Minibinder variants against a bacterial heme-degrading domain-containing protein

The target was a heme-degrading domain-containing protein from bacteria.

Target sequence: MMLEESIRILAMQEEILQFSHFTNEDAWELGSLMVSEAARNRLPVAISIRLNNGYTVFQYGFKGTNYNNEQWMTRKQNTVRVMEMSSLRLYMMMKKNDETLEDRGLNNGEYTASGGGFPIRVAGVGVIGSVIVSGLDHMADHEFAAACLSQYLRIDEIPRLPVHF

Starting binder sequence: NVTVEQVIPNGWLVKVNDVSIFILEMISDDTGKIYYNVQVQHRGKRVRVEVDFEELIQLIKDVIEKYS

All structures, and every gain, loss or tie described here, were computed rather than measured.

1. The first candidate changed binder leucine 24, in strand 3, to aspartate. The leucine rested against the target's helical residues Arg8 and Met12. The predicted interface was far worse than that of the starting design, which remained the incumbent. Asp24 still touched both residues and formed a salt bridge with Arg8, but binder Phe22 lost contact with target Met12. The new ion pair probably could not repay the cost of stripping water from a carboxylate and placing it beside a methionine.

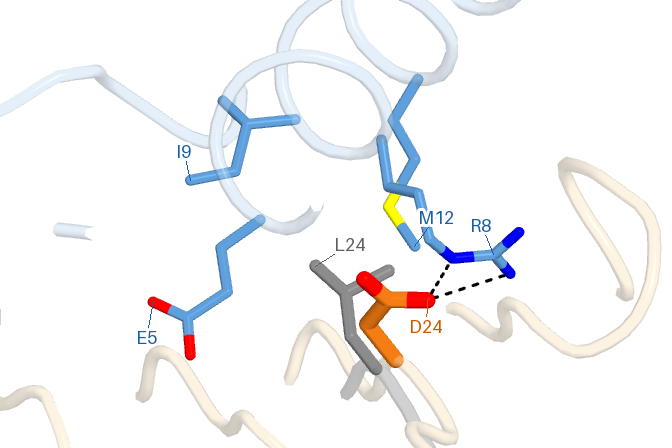
Binder leucine 24 to aspartate, with the old side chain in gray, the new one in orange, and target Glu5, Arg8, Ile9 and Met12 in blue. Throughout, dashed lines are the polar contacts of just the one model drawn; only those that persist from model to model count as bonds in the text.

2. Binder arginine 43, a loop residue that only grazed target Glu157, was changed to leucine. Compared with the incumbent, this candidate was predicted to have about the same affinity, and it was not kept. Leu43 made the same faint contact. The arginine's positive charge had apparently contributed little, despite the acidic residue nearby.

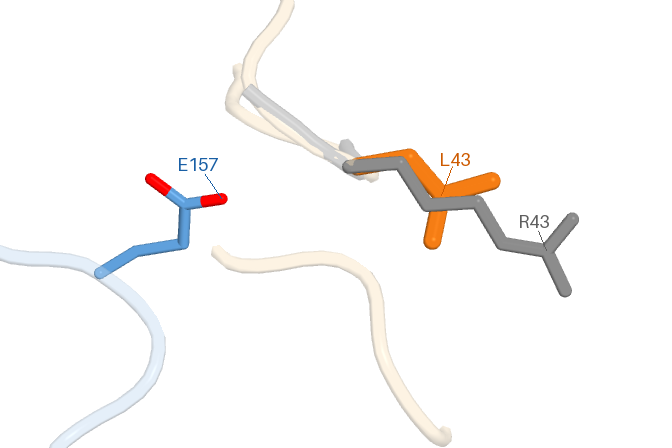
Binder arginine 43 to leucine, shown with target Glu157.

3. Binder leucine 24, lying against target Arg8 and Met12, was next changed to arginine. In this binder, the change sharply reduced predicted binding, and the incumbent stayed. The candidate could not be placed reliably on the target, so its contacts were unknown. A long, positive side chain would plausibly repel Arg8 while making a poor nonpolar partner for Met12.

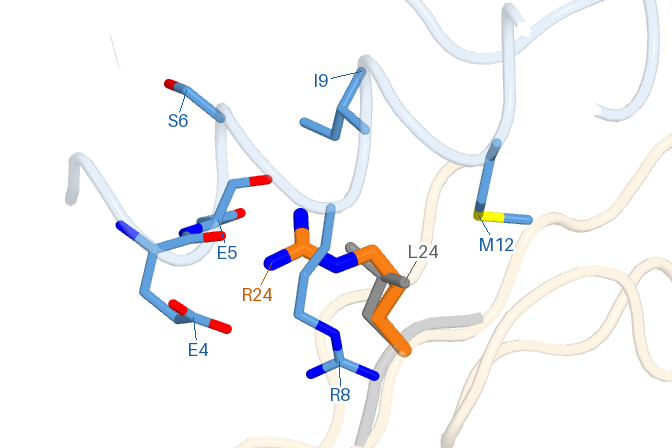
Binder leucine 24 to arginine, overlaid on the earlier design's pose, with target Glu4, Glu5, Ser6, Arg8, Ile9 and Met12.

4. Binder phenylalanine 22, in strand 3, was changed to isoleucine. Its ring spanned two parts of the target, touching helical Met12 and the loop residues Glu157, Ile158 and Pro159. The prediction was a severe impairment, and Phe22 was retained. No dependable bound arrangement emerged. A shorter, branched side chain probably could not fill the space between helix and loop as the flat ring had.

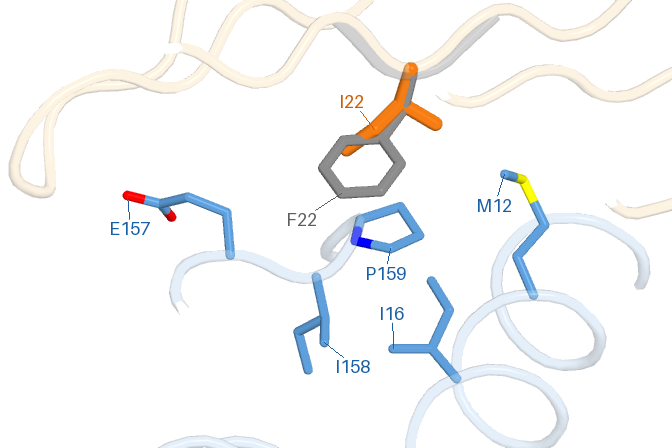
Binder phenylalanine 22 to isoleucine, overlaid on the earlier design's pose, with target Met12, Ile16, Glu157, Ile158 and Pro159.

5. Binder arginine 46, in strand 5, was changed to glutamate. The arginine lay against target Arg160, bringing positive charges close together. The modelled interface was better than the incumbent's, and this candidate took its place. Glu46 only brushed Arg160 and showed no salt bridge. The gain therefore seemed to come from relieving repulsion, perhaps helped by a longer-range attraction between the now opposite charges.

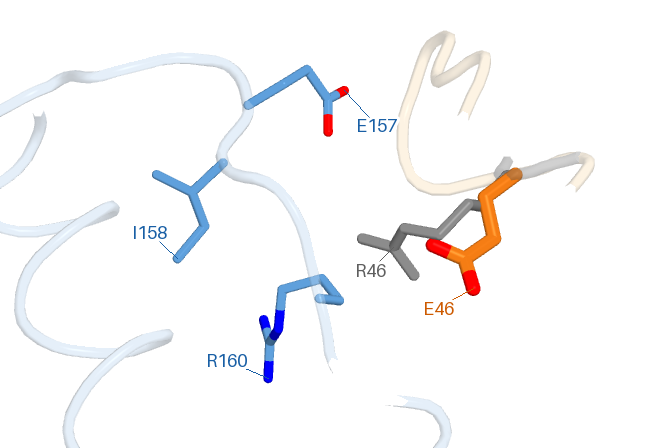
Binder arginine 46 to glutamate, shown with target Glu157, Ile158 and Arg160.

6. Binder glutamine 41, in strand 4, was changed to alanine. The glutamine touched target Glu157 and hydrogen-bonded to the backbone of target Ile158. Relative to the incumbent, the change was predicted to enhance affinity, and it was carried forward with Glu46. Ala41 gave up that hydrogen bond but stayed against Glu157, and the backbone of binder Gly44 regained a hydrogen bond to Glu157 seen in the starting design. The smaller side chain may have let the neighboring binder loop settle more comfortably onto the target.

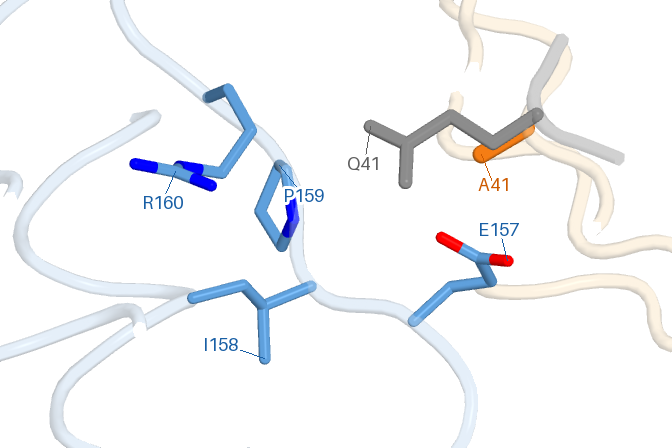
Binder glutamine 41 to alanine, shown with target Glu157, Ile158, Pro159 and Arg160.

7. Binder valine 7, in strand 1, was changed to alanine. The valine sat on a helical patch formed by target Met12, Glu15 and Ile16. The change reduced computed binding and was dropped. Ala7 scarcely reached Met12 and Glu15, while binder Phe22 picked up the contact with Ile16. A salt bridge between binder Lys15 and target Asp156 also disappeared. A lone methyl group was probably too small to cover this largely hydrophobic patch.

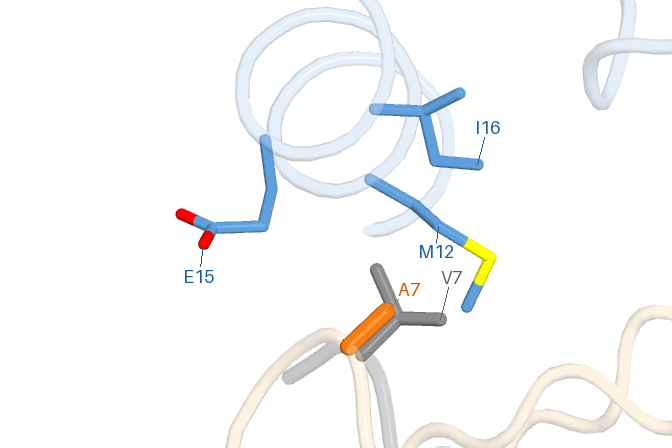
Binder valine 7 to alanine, shown with target Met12, Glu15 and Ile16.

8. Binder arginine 48, in strand 5, was changed to isoleucine. The arginine hydrogen-bonded to the backbone of target Arg160 and leaned on target Pro162. The computed result was an impairment, so Arg48 stayed. Ile48 made no lasting contact with the target. Elsewhere, binder Phe22 again reached target Ile16, and binder Lys15 lost its bridge to target Asp156. Isoleucine likely lacked both the reach and the hydrogen-bond donors that were useful here.

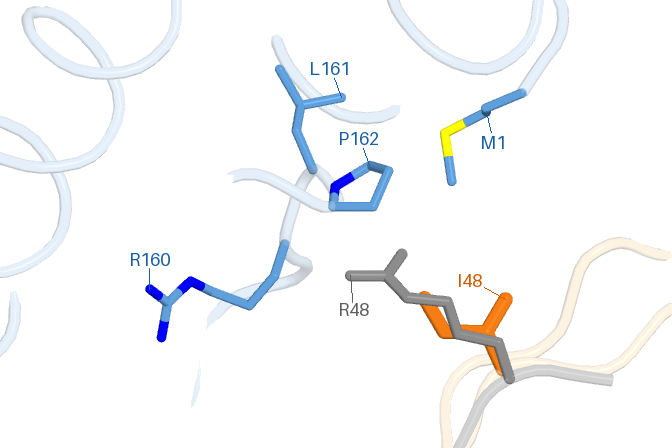
Binder arginine 48 to isoleucine, shown with target Met1, Arg160, Leu161 and Pro162.

9. Binder glutamine 39, in strand 4, was changed to arginine. The glutamine lay on target Pro159 and hydrogen-bonded to the backbone of target Arg160. The predicted interface was much poorer than the incumbent's, and the candidate was set aside. Its position on the target was too uncertain to assign contacts. Arginine may have been too long to preserve the hydrogen bond, and it would have brought positive charge back near Arg160.

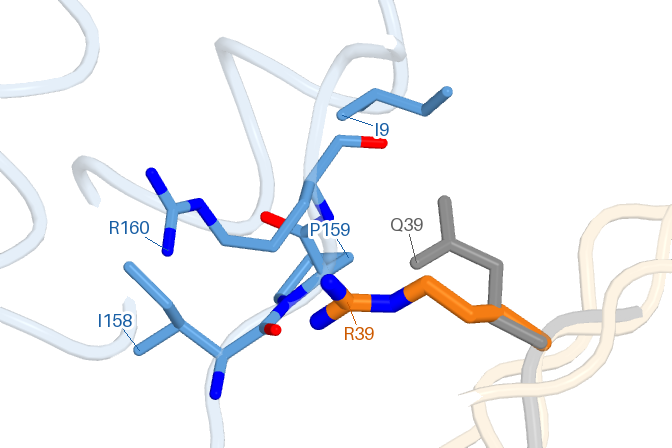
Binder glutamine 39 to arginine, overlaid on the earlier design's pose, with target Ile9, Ile158, Pro159 and Arg160.

10. Binder asparagine 37, in strand 4, was changed to threonine. The asparagine touched target Glu5 and hydrogen-bonded to it. This candidate was predicted to bind more tightly than the incumbent and replaced it, adding Thr37 to Ala41 and Glu46. Thr37 kept the same contacts. Binder Arg48 left target Arg160 and Pro162 to form a salt bridge with Glu5, while binder Lys15 lost its bridge to target Asp156. The gain may have reflected the new pairing of Arg48, threonine's preference for strands, or both.

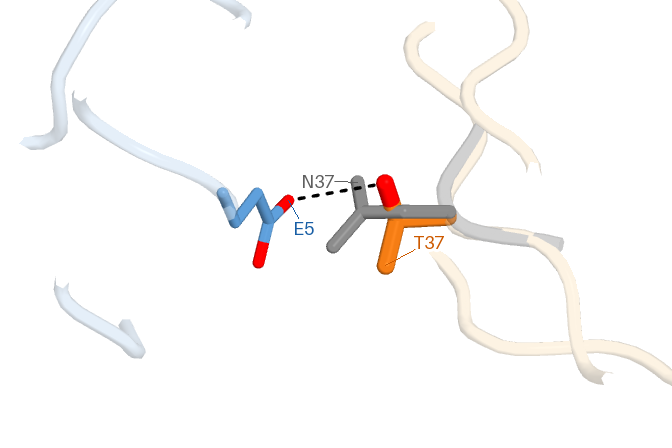
Binder asparagine 37 to threonine, shown with target Glu5.

11. Binder arginine 48, now paired with target Glu5, was changed to threonine. In this binder, the change weakened predicted binding and was not kept. Thr48 had no stable contact with the target. As with isoleucine, the likely explanation was that a short, uncharged side chain could not engage the target from this position, whereas arginine could reach either the helix or the loop.

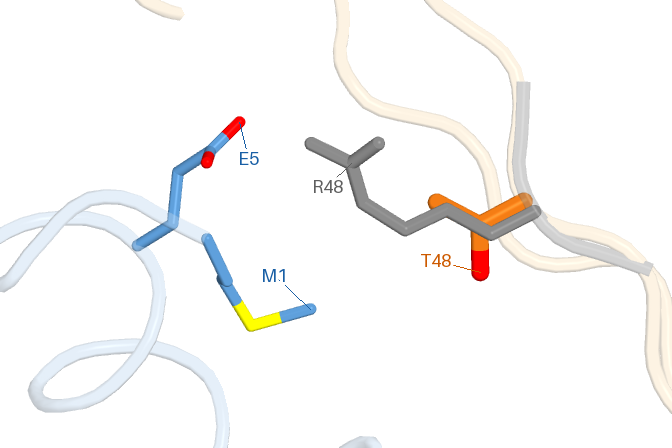
Binder arginine 48 to threonine, shown with target Met1 and Glu5.

12. Binder histidine 42, in strand 4, was changed to arginine. The histidine had only a glancing contact with target Glu157. The prediction was essentially a wash, and the incumbent stood. Arg42 remained at the fringe of Glu157 without forming a salt bridge, which suggested that the position was poorly placed to use an added positive charge.

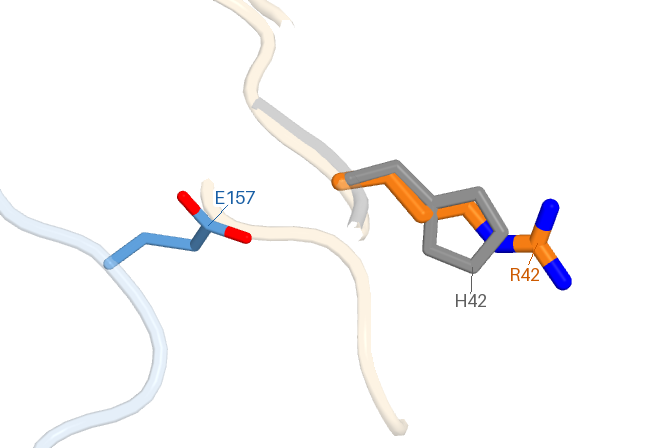
Binder histidine 42 to arginine, shown with target Glu157.

13. Binder proline 9, a loop residue whose backbone hydrogen-bonded to target Arg8, was changed to arginine. The modelled interface was about equal to the incumbent's, so Pro9 remained. Binder Arg9 made the same hydrogen bond. Because the contact used the main chain, the identity of the side chain probably mattered little.

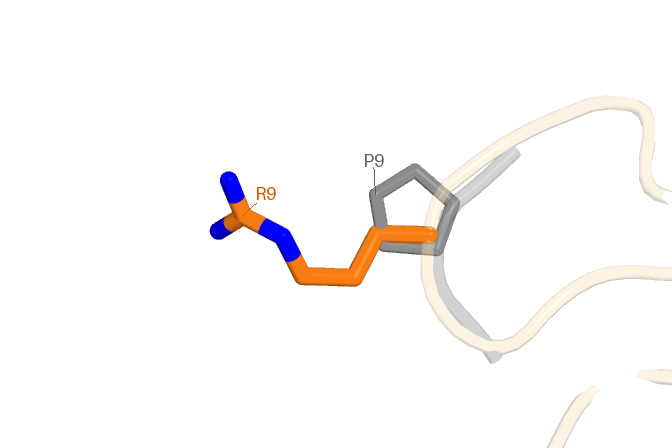
Binder proline 9 to arginine, with no target residue near enough to be drawn.

14. Binder phenylalanine 22, seated among target Met12, Glu157, Ile158 and Pro159, was changed to tyrosine. Compared with the incumbent, the change was predicted to reduce affinity, and it was dropped. Tyr22 kept those contacts, reached target Ile16 and added a hydrogen bond to the backbone of Glu157, so the contacts did not explain the loss. Burying the hydroxyl may have cost more than the bond returned. Together with the isoleucine result, this suggested a site suited to a plain aromatic ring.

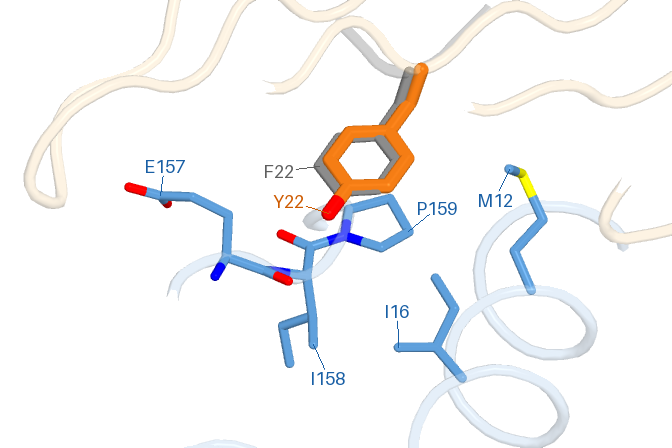
Binder phenylalanine 22 to tyrosine, shown with target Met12, Ile16, Glu157, Ile158 and Pro159.

15. Binder aspartate 29, a loop residue that skimmed target Met2, was changed to serine. The change left expected binding about where it was and was not carried forward. Ser29 made no persistent contact with the target. The light touch on Met2 had apparently been dispensable.

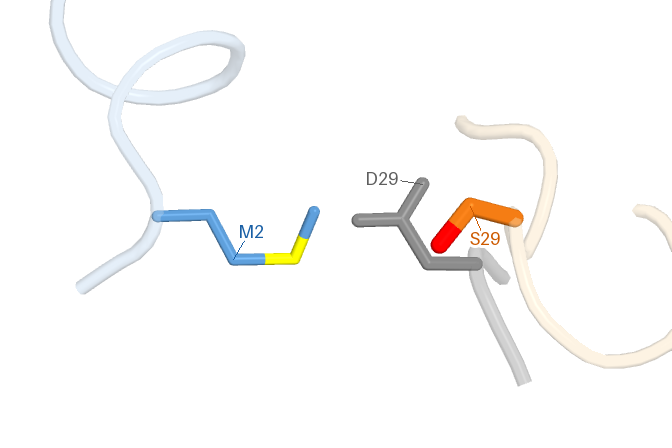
Binder aspartate 29 to serine, shown with target Met2.

16. Binder leucine 24, still in contact with target Arg8 and Met12, was changed to isoleucine. The computed outcome was roughly a tie, and Leu24 stayed. Ile24 held both contacts and also touched target Ile9, while binder Asn10 settled against target Arg8. The additions brought no clear benefit, probably because either hydrophobic side chain covered the patch adequately.

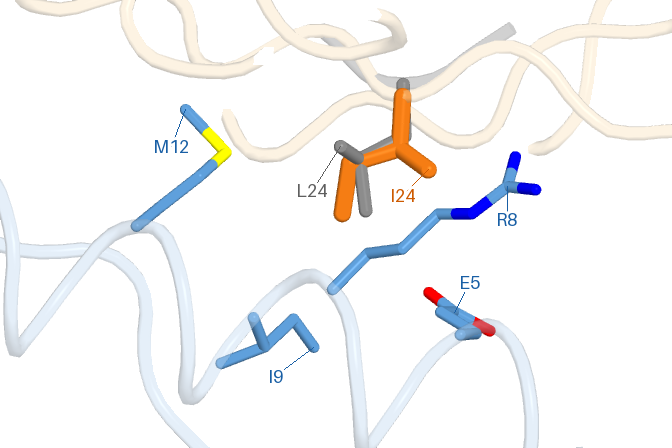
Binder leucine 24 to isoleucine, shown with target Glu5, Arg8, Ile9 and Met12.

17. Binder leucine 24, with the same contacts to target Arg8 and Met12, was changed to glutamate. The predicted interface was far worse than that of the incumbent, which was kept. No trustworthy placement on the target was obtained. Glutamate could in principle have paired with Arg8, but the results with aspartate, arginine and isoleucine likewise implied that the site favored nonpolar bulk over charge of either sign.

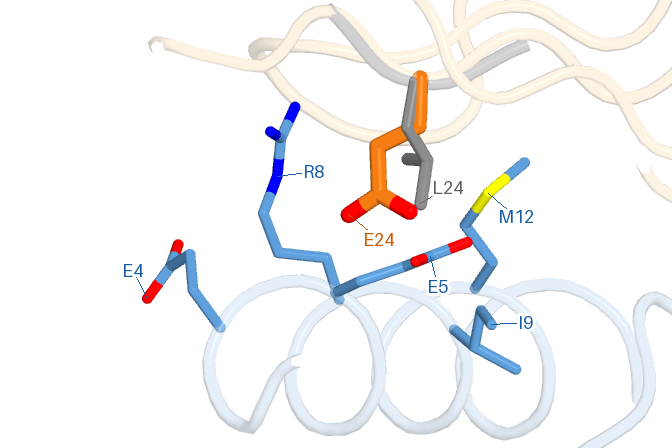
Binder leucine 24 to glutamate, overlaid on the earlier design's pose, with target Glu4, Glu5, Arg8, Ile9 and Met12.

The best design overall combined arginine 46 to glutamate, glutamine 41 to alanine and asparagine 37 to threonine. It was predicted to bind far better than the starting design, and its interface was modelled with confidence.

Final binder sequence: NVTVEQVIPNGWLVKVNDVSIFILEMISDDTGKIYYTVQVAHRGKEVRVEVDFEELIQLIKDVIEKYS

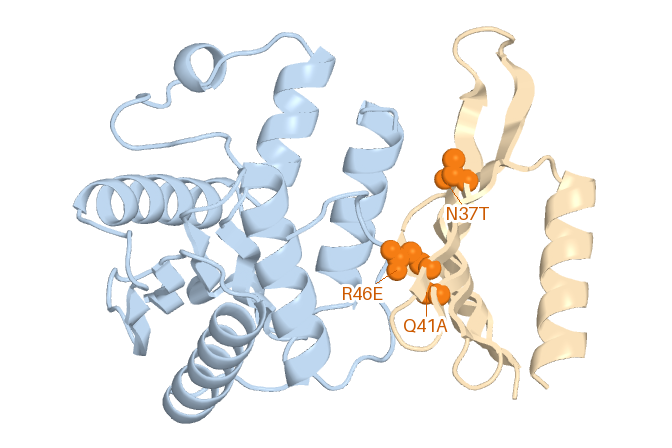
The whole final complex, with the target in pale blue, the binder in pale orange and the side chains that differ from the start as orange spheres.

Against this target, the predictions favored a hydrophobic center around target Met12, supplied by binder Val7, Ile8, Phe22 and Leu24. Binder position 7 needed more bulk than alanine, position 22 preferred phenylalanine to isoleucine or tyrosine, and position 24 accepted leucine or isoleucine. Alongside this center, the binder backbone at positions 9, 10 and 25 held target Arg8, and binder Met26 covered target Glu4 and Glu5. Ile8 and Met26 were never varied, so their preferences remained untested.

Around the rim, the favored binder met target Glu5 with threonine at 37 and a long, positive arginine at 48. Facing the target loop from Glu157 to Arg160, it had a hydrogen-bonding glutamine at 39, a small alanine at 41 and glutamate at 46, while its backbone at 43 and 44 bonded to Glu157. The changes tried at binder positions 9, 29, 42 and 43 made little difference. The predictions argued against charge of either sign at 24, short side chains at 48, and arginine at 39 or 46, close to the target's own Arg160.